# An antibody Fv against a DUF7660 domain-containing protein

The target is a DUF7660 domain-containing protein from Pseudomonadaceae: MAPTIQTREDFQQFLALLAEDYRANGQEWENADIGSFLEALSIYSKDIDGYYKNTNQQVDASAPSWRVFAEMLCGARVYE

The starting Fv, numbered sequentially along its heavy and light chains, is: VH: QVQLQESGPGLVKPSQTLSLTCSFSGFSSKTKKPSMGWIRQPSGKGLEWLAYISRFKILYYNPSLKSRLTISKDTSKNQVSLKITSVTAADTAVYFCARVRLGRFAYWGQGTLVTVSS VL: DIQMTQSTSSLSASVGDRVTITCRASQRIYGFVAWYQQKPGKAVKLLIYYANLLQSGVPSRFSGSGSGTDYTLTISSLQQEDFATYFCQQSYDIPLTFGQGTKLEIK

Co-folded model of the target and the binder:
């Protein structure tokens, strides 16, 4: 899960799972092509602070971390 | 299939609060929590974005009107609402609701005219 | 705020013509541009998003291009149903802003 992602190795394993999820469940992704995914990622990278606030998480998205990067990627699948 | 329908008062007196509701339907089953927004167009003029509420309930308002605007969404009723306080004649416009997708307005309602007049 | 400028407010053309409508942003917007068609009595219709991607259900005679601050909508062979007002809109930053519109009229 994204909160346990602390190292570059954790992040690599996350990316492998994300790619596997796309292959198995990509039709459930709102942003399933590379263009729309990159667009969503760009927009959600600015908005993810609102997600953390709404879910009462103590996460500062302006500070880079492997966890925040992973959660941005995860949200970009469905953000609109 | 996708349908958006605005509902509003038609006529509002200056200084009152304008309340608008949009009912939406026909989105795919995976789109259960659509981002929704409001745009207005005064007669013979351009389009002005007012507000949207994202899928994750993040709220955005046009800064030029922010103190007067409130957007809310009732997911159980498939409705999004907008309130504008302290209206003046400058708020006379056609008001559109729209589904927002990554900052763009993918589907629009037909619009509802609101006239602010004494 | 990012200003979107459509320098031509009205444009006359004939069926079959190739039409280009331009839009200029007051700053770089990285392709975060959408184009809309508005006709009286009809819902506004999204045509193009992310500068050059065609919205589902939109005829392929519509295309978008541009980068940086300068973006265009092109209709490759104008049809009778294409006479309308066209707006660009940037989605890069809040507030979301539209161009003033370009009315495409029959010549």
């Amino acid at each position: 899960m994204a909160p346990t992602i602390q190292t570059r190795e954790d992040f690599q394993q996350f990316l492998a799972l994300l790619a596997e999820d796309y292959r198995a469940n990509g039709q459930e992704w709102e942003n399933a092509d590379i263009g729309s995914f990159l667009e969503a990622l760009s927009i959600y990278s600015k908005d993810i602070d609102g997600y953390y606030k709404n879910t009462n998480q103590q996460v500062d998205a302006s500070a880079p971390s492997w966890r925040v990067f992973a959660e941005m990627l995860c949200g970009a699948r469905v953000y609109e | 299939q996708v349908q958006l329908q605005e509902s509003g008062p038609g006529l509002v007196k200056p200084s009152q609060t304008l309340s608008l509701t949009c009912s939406f339907s026909g989105f795919s089953s995976k789109t259960k929590k659509p981002s929704m927004g409001w745009i207005r167009q005064p007669s013979g003029k351009g389009l002005e974005w007012l507000a949207y509420i994202s899928r994750f309930k993040i709220l955005y308002y046009n800064p030029s009107l922010k103190s007067r605007l409130t957007i809310s969404k009732d997911t159980s009723k498939n409705q999004v609402s907008l309130k504008i306080t302290s209206v003046t004649a400058a708020d006379t416009a056609v008001y559109f609701c729209a589904r927002v997708r990554l900052g763009r307005f993918a589907y629009w309602g037909q619009g509802t005219l609101v006239t602010v007049s004494s | 705020d990012i200003q979107m400028t459509q320098s031509t407010s009205s444009l006359s053309a004939s069926v079959g013509d190739r039409v280009t409508i331009t839009c200029r942003a007051s700053q770089r917007i990285y392709g975060f541009v959408a184009w809309y068609q508005q006709k009286p009595g009809k819902a506004v219709k999204l045509l193009i998003y992310y500068a050059n991607l065609l919205q589902s259900g939109v005829p392929s005679r519509f295309s978008g291009s541009g980068s940086g601050t300068d973006y265009t909508l092109t209709i490759s062979s104008l049809q009778q149903e294409d006479f309308a007002t066209y707006f660009c809109q940037q989605s890069y930053d809040i507030p979301l802003t539209f161009g003033q519109g370009t009315k495409l009229e029959i010549k």

All structures and effects on binding described here are computed predictions, not laboratory measurements.

## The acidic side chains and the target's C-terminus

The first candidate has threonine in place of heavy Arg101, histidine in place of heavy Arg104 and serine in place of light Tyr50. In the starting design, the initial baseline, Arg101 hydrogen-bonds to the target's Asn31 and Glu30 backbone, Arg104 forms a salt bridge with target Glu39, and Tyr50 rests against that same glutamate. Placed in the baseline, these substitutions shift predicted binding very unfavorably, and they are dropped. No reliable bound arrangement emerges. Removing positive charge from an acidic surface is a plausible cause, though no single substitution can be blamed.

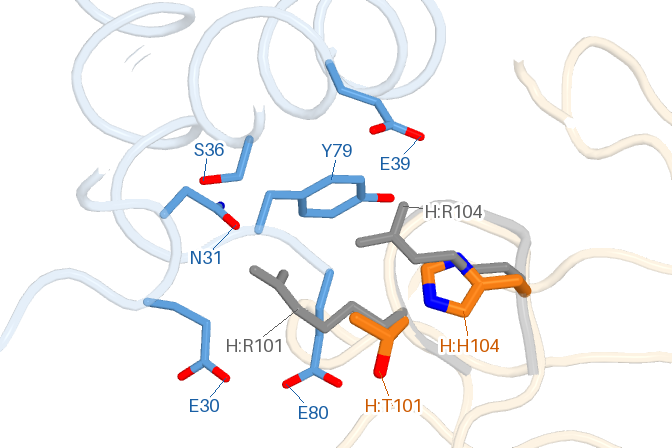
Threonine in place of heavy Arg101 and histidine in place of heavy Arg104 near target Glu30, Asn31 and Glu39, with old side chains gray, new ones orange and target residues blue. These views use one predicted model apiece and draw its polar contacts as dashes; some don't hold up in repeat predictions, and the text doesn't count them.

Next comes threonine in place of heavy Ser35, which lies against the target's terminal Glu80 and shares backbone-mediated hydrogen bonds with it. Introduce it and the result is no appreciable shift in predicted binding, so serine stays. The hydrogen bonds persist, probably because threonine preserves the hydroxyl and backbone groups. The packing is lost, while heavy Leu102 gains a backbone bond to Glu80.

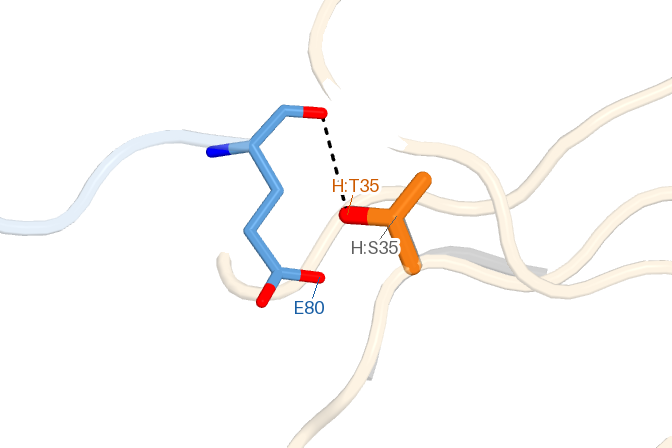
Threonine in place of heavy Ser35, beside target Glu80.

Another candidate combines leucine in place of heavy Arg55, lysine in place of heavy Leu102 and phenylalanine in place of light Tyr50. On the target, Arg55 pairs with Glu30 and Glu80 and bonds to the Val78 backbone; Leu102 touches Glu39, Ala40, Ile43, Tyr79 and Glu80; and Tyr50 touches Glu39. Relative to the baseline, the set makes the Fv a roughly equivalent binder in the prediction, and it is not adopted.

Leu55 now meets target Tyr79, Lys102 bonds to Asn31, and Phe50 covers Gly35 and Glu39. Heavy Lys30 and Ser35 lose hydrogen bonds, but heavy Arg101 takes over the salt bridges to Glu30 and Glu80, which may balance the losses.

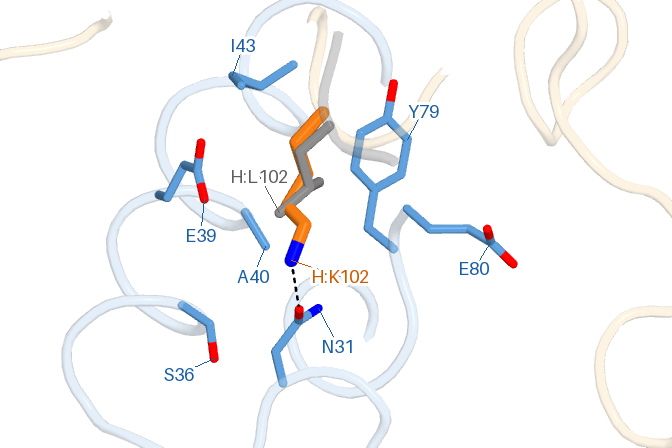
Lysine in place of heavy Leu102, among target Asn31, Glu39, Ala40, Ile43 and Glu80.

Proline in place of heavy Leu102, at that same site, is tried with glycine in place of heavy Ser54, which touches target Tyr79, and leucine in place of heavy Arg104, the partner of target Glu39. Swapping these in is expected to leave the Fv a far weaker binder, and the baseline stands. The complex cannot be modelled with confidence. Proline may distort the loop, glycine may loosen its own, and leucine cannot form a salt bridge, but these effects are not separated.

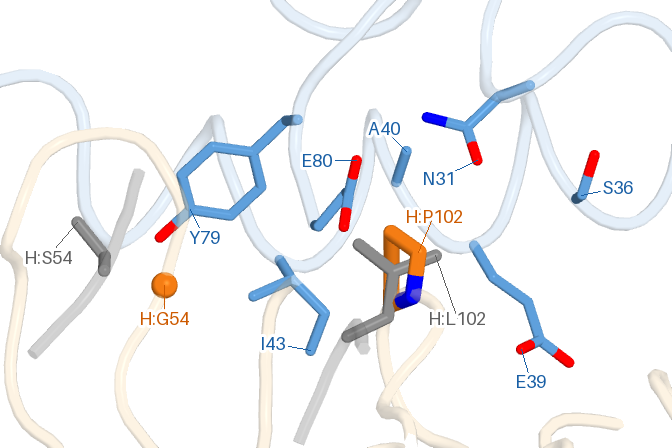
Proline in place of heavy Leu102 and glycine in place of heavy Ser54, near target Ile43, Tyr79 and Glu80.

## The helix bearing Lys46 and Asp47

Leucine in place of heavy Ile58, which lies against target Asp47 and Gly50, is paired with lysine in place of heavy Leu102, the residue between target Ile43 and the C-terminus. This variant is predicted to be affinity-lowering and is set aside. Its position on the target is too uncertain to yield contacts. Since Lys102 is tolerated in the earlier combination, either the altered branching at position 58 is costly or the lysine depends on its earlier companions.

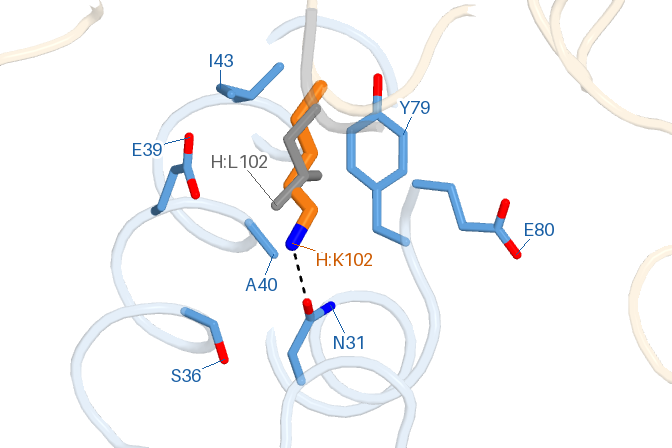
Lysine in place of heavy Leu102, near target Glu39, Ile43, Tyr79 and Glu80.

The next candidate has tryptophan in place of light Tyr92, whose backbone hydrogen-bonds to target Lys46. Carrying it, the Fv is predicted to attach with about equal firmness, so tyrosine remains. The bond to Lys46 survives, and a contact made through the main chain probably depends little on which aromatic ring is attached.

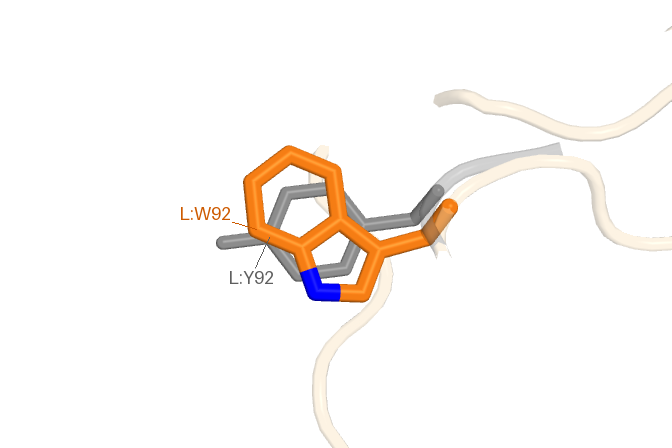
Tryptophan in place of light Tyr92, with no target residue near enough to be drawn.

Arginine in place of heavy Ile58 changes the side chain lying over target Asp47 and Gly50. Placed in the baseline, it shifts computed binding unfavorably and is rejected. Arginine keeps the packing and adds a salt bridge to Asp47, but heavy Ser54 loses target Tyr79, heavy Phe56 loses target Tyr44, and heavy Ser35 loses a bond to the Glu80 backbone. The long side chain may displace its neighbors at a cost that the salt bridge and new hydrogen bonds elsewhere do not repay.

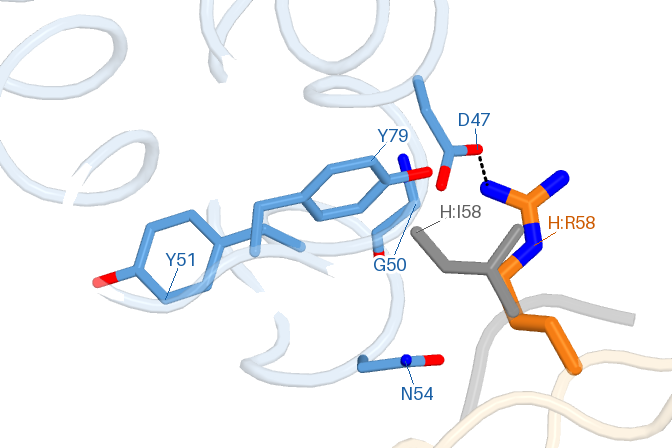
Arginine in place of heavy Ile58, near target Asp47, Gly50 and Tyr51.

Phenylalanine in place of heavy Tyr60 removes the hydroxyl from a residue that both touches and hydrogen-bonds to target Asp47. Introduce it and the result is an improvement in predicted binding, making this the new baseline. The ring still rests on Asp47 without the hydrogen bond, and heavy Phe56 loses contacts with target Tyr51 and Asn54. These changes do not explain the gain. Possibly, stripping water from the hydroxyl costs more than its bond returns.

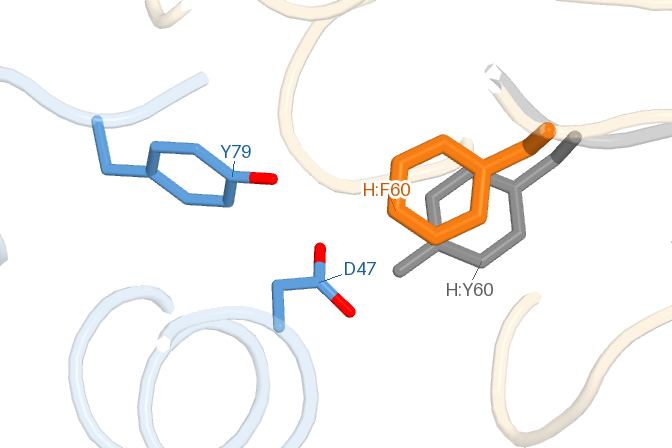
Phenylalanine in place of heavy Tyr60, near target Asp47 and Tyr79.

## The heavy-chain loops around Glu30, Tyr79 and Glu80

Alanine in place of heavy Arg55 comes with glycine in place of heavy Arg101. The former arginine bridges to target Glu30 and Glu80, and the latter bonds to Asn31 and the Glu30 backbone. Relative to the baseline, the pair makes the Fv a far poorer predicted binder and is discarded. Ala55 still touches Glu80, Gly101 only grazes it, and heavy Arg99 loses its salt bridge to Glu30. The likely problem is that this acidic patch is left short of polar partners.

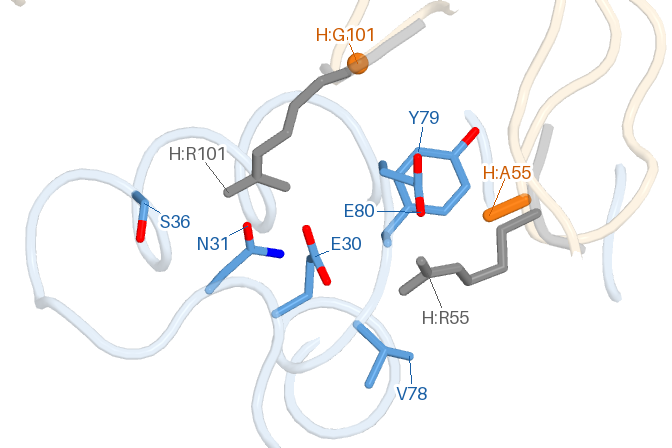
Alanine in place of heavy Arg55 and glycine in place of heavy Arg101, near target Glu30, Asn31 and Glu80.

A different pair has asparagine in place of heavy Arg55, with its glutamate salt bridges, and asparagine in place of heavy Lys57, whose backbone bonds to target Asn54. Swapping these in is predicted to leave the Fv a stronger binder, and both join the baseline. Asn55 hydrogen-bonds to the backbone of target Val78 and Glu80 and lies against Tyr79 and Glu80, while Asn57 keeps the existing bond. A short amide may fit the target's tail better than a flexible arginine, although either substitution could supply the gain.

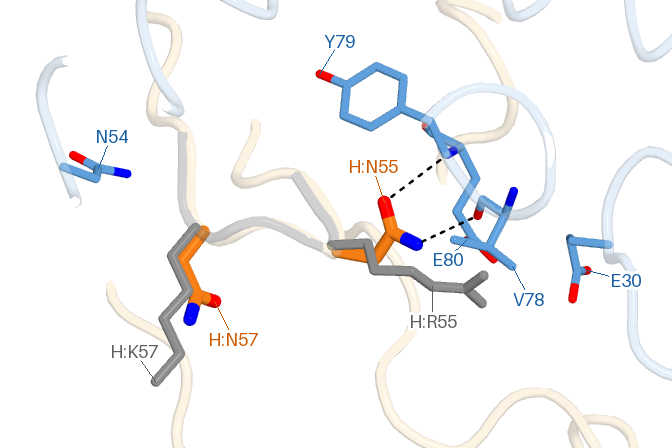
Asparagines in place of heavy Arg55 and Lys57, near target Asn54, Val78, Tyr79 and Glu80.

Leucine in place of that heavy Asn55 is then combined with threonine in place of heavy Phe56 and phenylalanine in place of heavy Arg101. Phe56 nestles among target Tyr44, Gly75, Val78 and Tyr79, and Arg101 bonds to target Asn31. The variant is computed to be strongly affinity-lowering and is not kept. No dependable complex is obtained. It plausibly suffers from taking a ring out of a nonpolar site while putting nonpolar groups where hydrogen bonds are made.

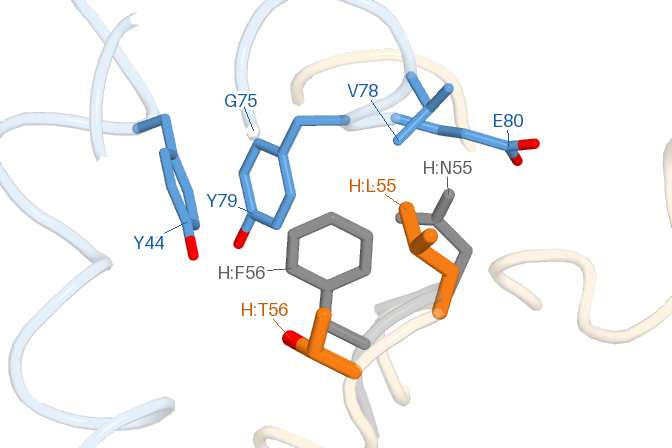
Leucine in place of heavy Asn55 and threonine in place of heavy Phe56, near target Tyr44, Gly75, Val78 and Tyr79.

Lysine in place of heavy Arg101, the partner of target Asn31, accompanies asparagine in place of heavy Ala106 and leucine in place of light Val33, neither of which makes lasting contact. Carrying these, the Fv is expected to attach about as firmly as before, and the baseline is unchanged. Lys101 forms a salt bridge with target Glu30, while the other positions stay out of contact. One basic residue seems able to stand in for another here.

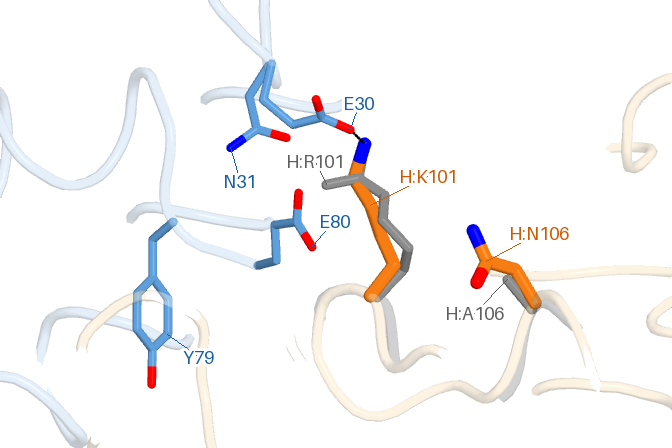
Lysine in place of heavy Arg101 and asparagine in place of heavy Ala106, with target Glu30 and Asn31.

Serine in place of heavy Thr31, which only brushes target Glu30 and Glu80, is joined by threonine in place of heavy Ser35, a hydrogen-bonding partner of Glu80. Placed in the baseline, they leave predicted binding about where it was, and neither is retained. Ser31 remains peripheral, and Thr35 keeps only the bond from its own backbone to Glu80. The other contacts of Ser35 may therefore contribute little.

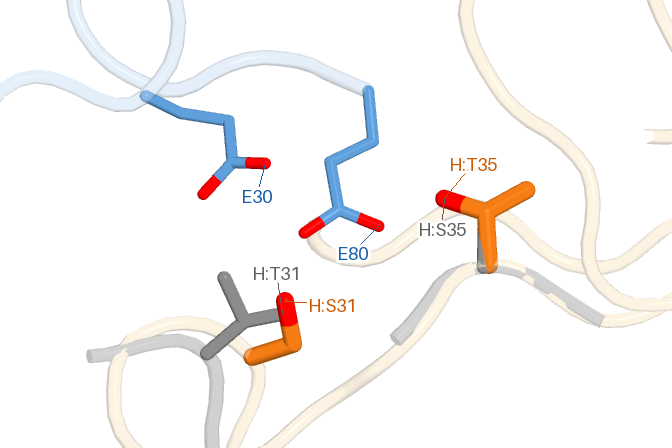
Threonine in place of heavy Ser35 and serine in place of heavy Thr31, near target Glu30 and Glu80.

Lysine in place of heavy Ser35 alters the same contact with target Glu80. Introduce it and the result is a decline in predicted binding, so serine again stays. Lysine reproduces the serine's contacts without forming a salt bridge; elsewhere, heavy Ile58 leaves target Asp47 and heavy Arg101 gains a bond to the Glu30 backbone. The contacts offer no clear explanation, though a long, charged side chain may be hard to accommodate where serine and threonine fit.

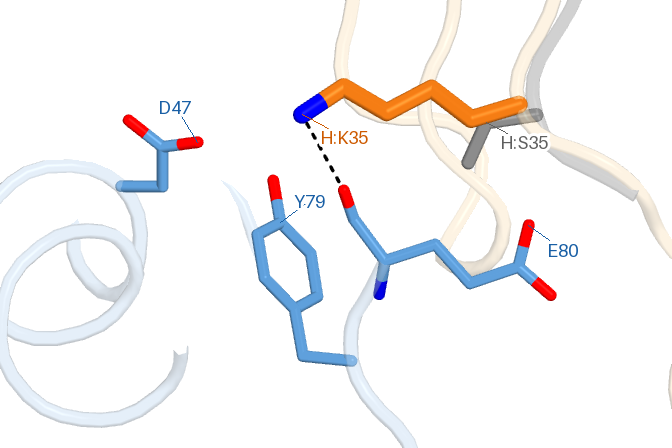
Lysine in place of heavy Ser35, near target Asp47, Tyr79 and Glu80.

## The surface between Asp47 and Tyr79, and its margins

The next candidate has asparagine in place of heavy Lys33, asparagine in place of heavy Ser54 and arginine in place of heavy Gly103. Of the old residues, only Ser54 makes steady contact, against target Tyr79. Relative to the baseline, the set makes the Fv a better predicted binder, and all of it is carried forward.

Heavy Asn54 adds a hydrogen bond to Tyr79, and Asn33 grazes target Glu80. Arg103 lies along target Ile43 and forms a salt bridge with Asp47, despite the nearby positive charge of Lys46. Heavy Ile58 gives up some packing, while heavy Ser35 and Phe56 gain hydrogen bonds. The new polar contacts probably outweigh the losses, but their individual shares are unknown.

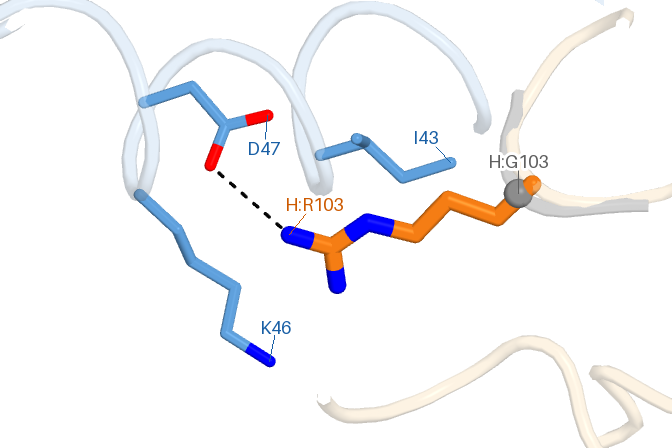
Arginine in place of heavy Gly103, near target Ile43, Lys46 and Asp47.

Leucine in place of heavy Phe60 exchanges the ring on target Asp47 for a smaller aliphatic group. Swapping it in is predicted to leave the Fv about as good a binder, and phenylalanine is kept. Leu60 makes no lasting contact, while heavy Ile58 reaches target Tyr79. The ring thus appears dispensable in this baseline, consistent with the earlier gain arising from removal of the hydroxyl.

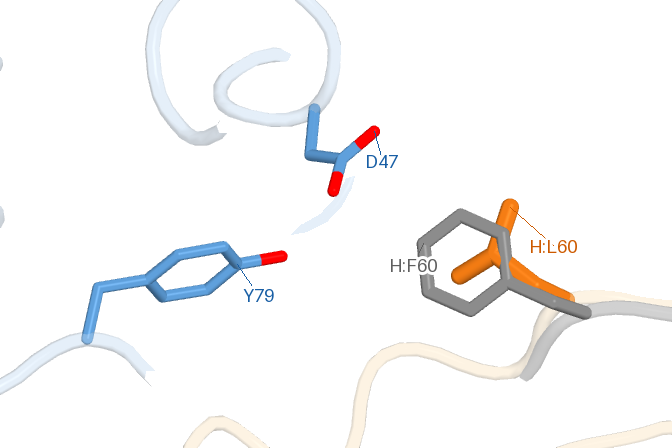
Leucine in place of heavy Phe60, with target Asp47 and Tyr79.

Methionine in place of heavy Asn54 replaces an amide that touches and hydrogen-bonds to target Tyr79. The prediction classes this variant as affinity-lowering, and it is dropped. Methionine lies against Tyr79 and Glu80 without the hydrogen bond, and the backbone bonds from heavy Phe56 to target Asn54 and from light Tyr92 to target Lys46 disappear. A compact polar residue probably suits this space better than a long nonpolar one.

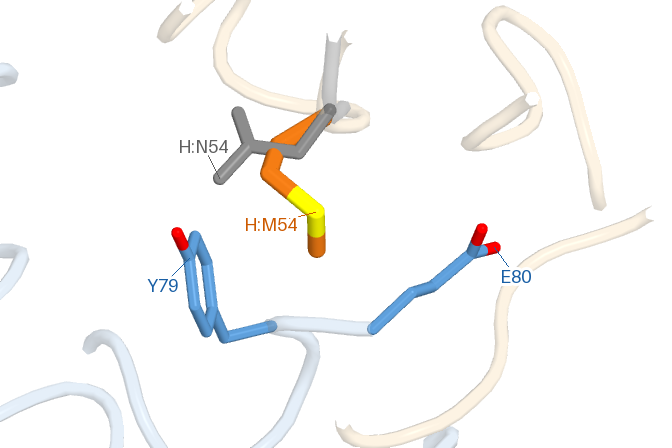
Methionine in place of heavy Asn54, near target Tyr79 and Glu80.

Alanine in place of light Ser91 removes a hydroxyl that has no persistent contact with the target. Carrying it, the Fv is expected to attach with much the same firmness, and the baseline holds. Alanine also stays out of contact, which probably accounts for the indifference.

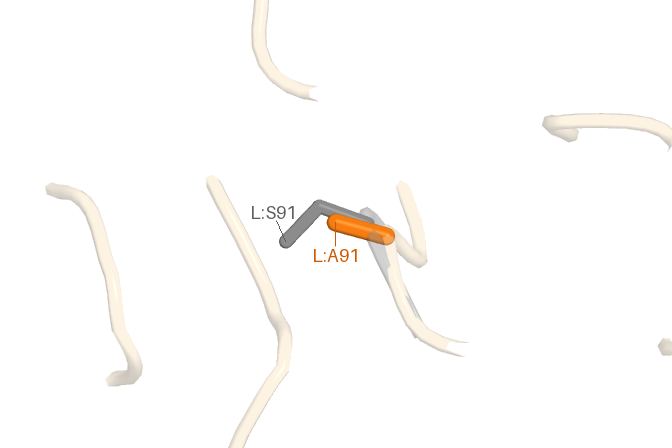
Alanine in place of light Ser91, with no target residue near enough to be drawn.

## The interface as a whole

The best design of the series, predicted to bind far better than the start, is: VH: QVQLQESGPGLVKPSQTLSLTCSFSGFSSKTKNPSMGWIRQPSGKGLEWLAYINNFNILFYNPSLKSRLTISKDTSKNQVSLKITSVTAADTAVYFCARVRLRRFAYWGQGTLVTVSS VL: DIQMTQSTSSLSASVGDRVTITCRASQRIYGFVAWYQQKPGKAVKLLIYYANLLQSGVPSRFSGSGSGTDYTLTISSLQQEDFATYFCQQSYDIPLTFGQGTKLEIK

It differs from the start at heavy Asn33, Asn54, Asn55, Asn57, Phe60 and Arg103. The light chain is unchanged.

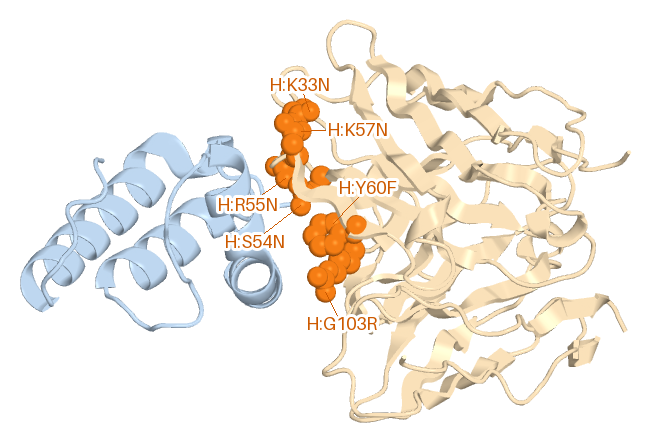
The final complex, with the target pale blue, the binder pale orange and side chains that differ from the start as orange spheres.

The predictions favor a basic heavy CDR3 facing the target's acidic residues: Arg99 at Glu80, arginine or lysine at position 101 near Glu30, Arg103 at Asp47 and Arg104 at Glu39. Nonpolar packing accompanies these charges, with heavy Phe56 among target Tyr44, Tyr51, Val78 and Tyr79, heavy Ile58 over Gly50, and heavy Leu102 and light Phe32 against Ile43. Around the target's C-terminus, compact polar residues are preferred: serine or threonine at heavy 35 and asparagine at heavy 54 and 55. Heavy 60 does well with phenylalanine or leucine, while heavy 57 and light 92 act through their backbones.

The predictions disfavor lysine at heavy 35, methionine at heavy 54 and arginine at heavy 58, so a nearby acid is not reason enough to add a long basic side chain. They most strongly disfavor combinations that remove the charge at heavy 101 or 104 along with other contacts, including those that take the ring from heavy 56 or put proline at heavy 102.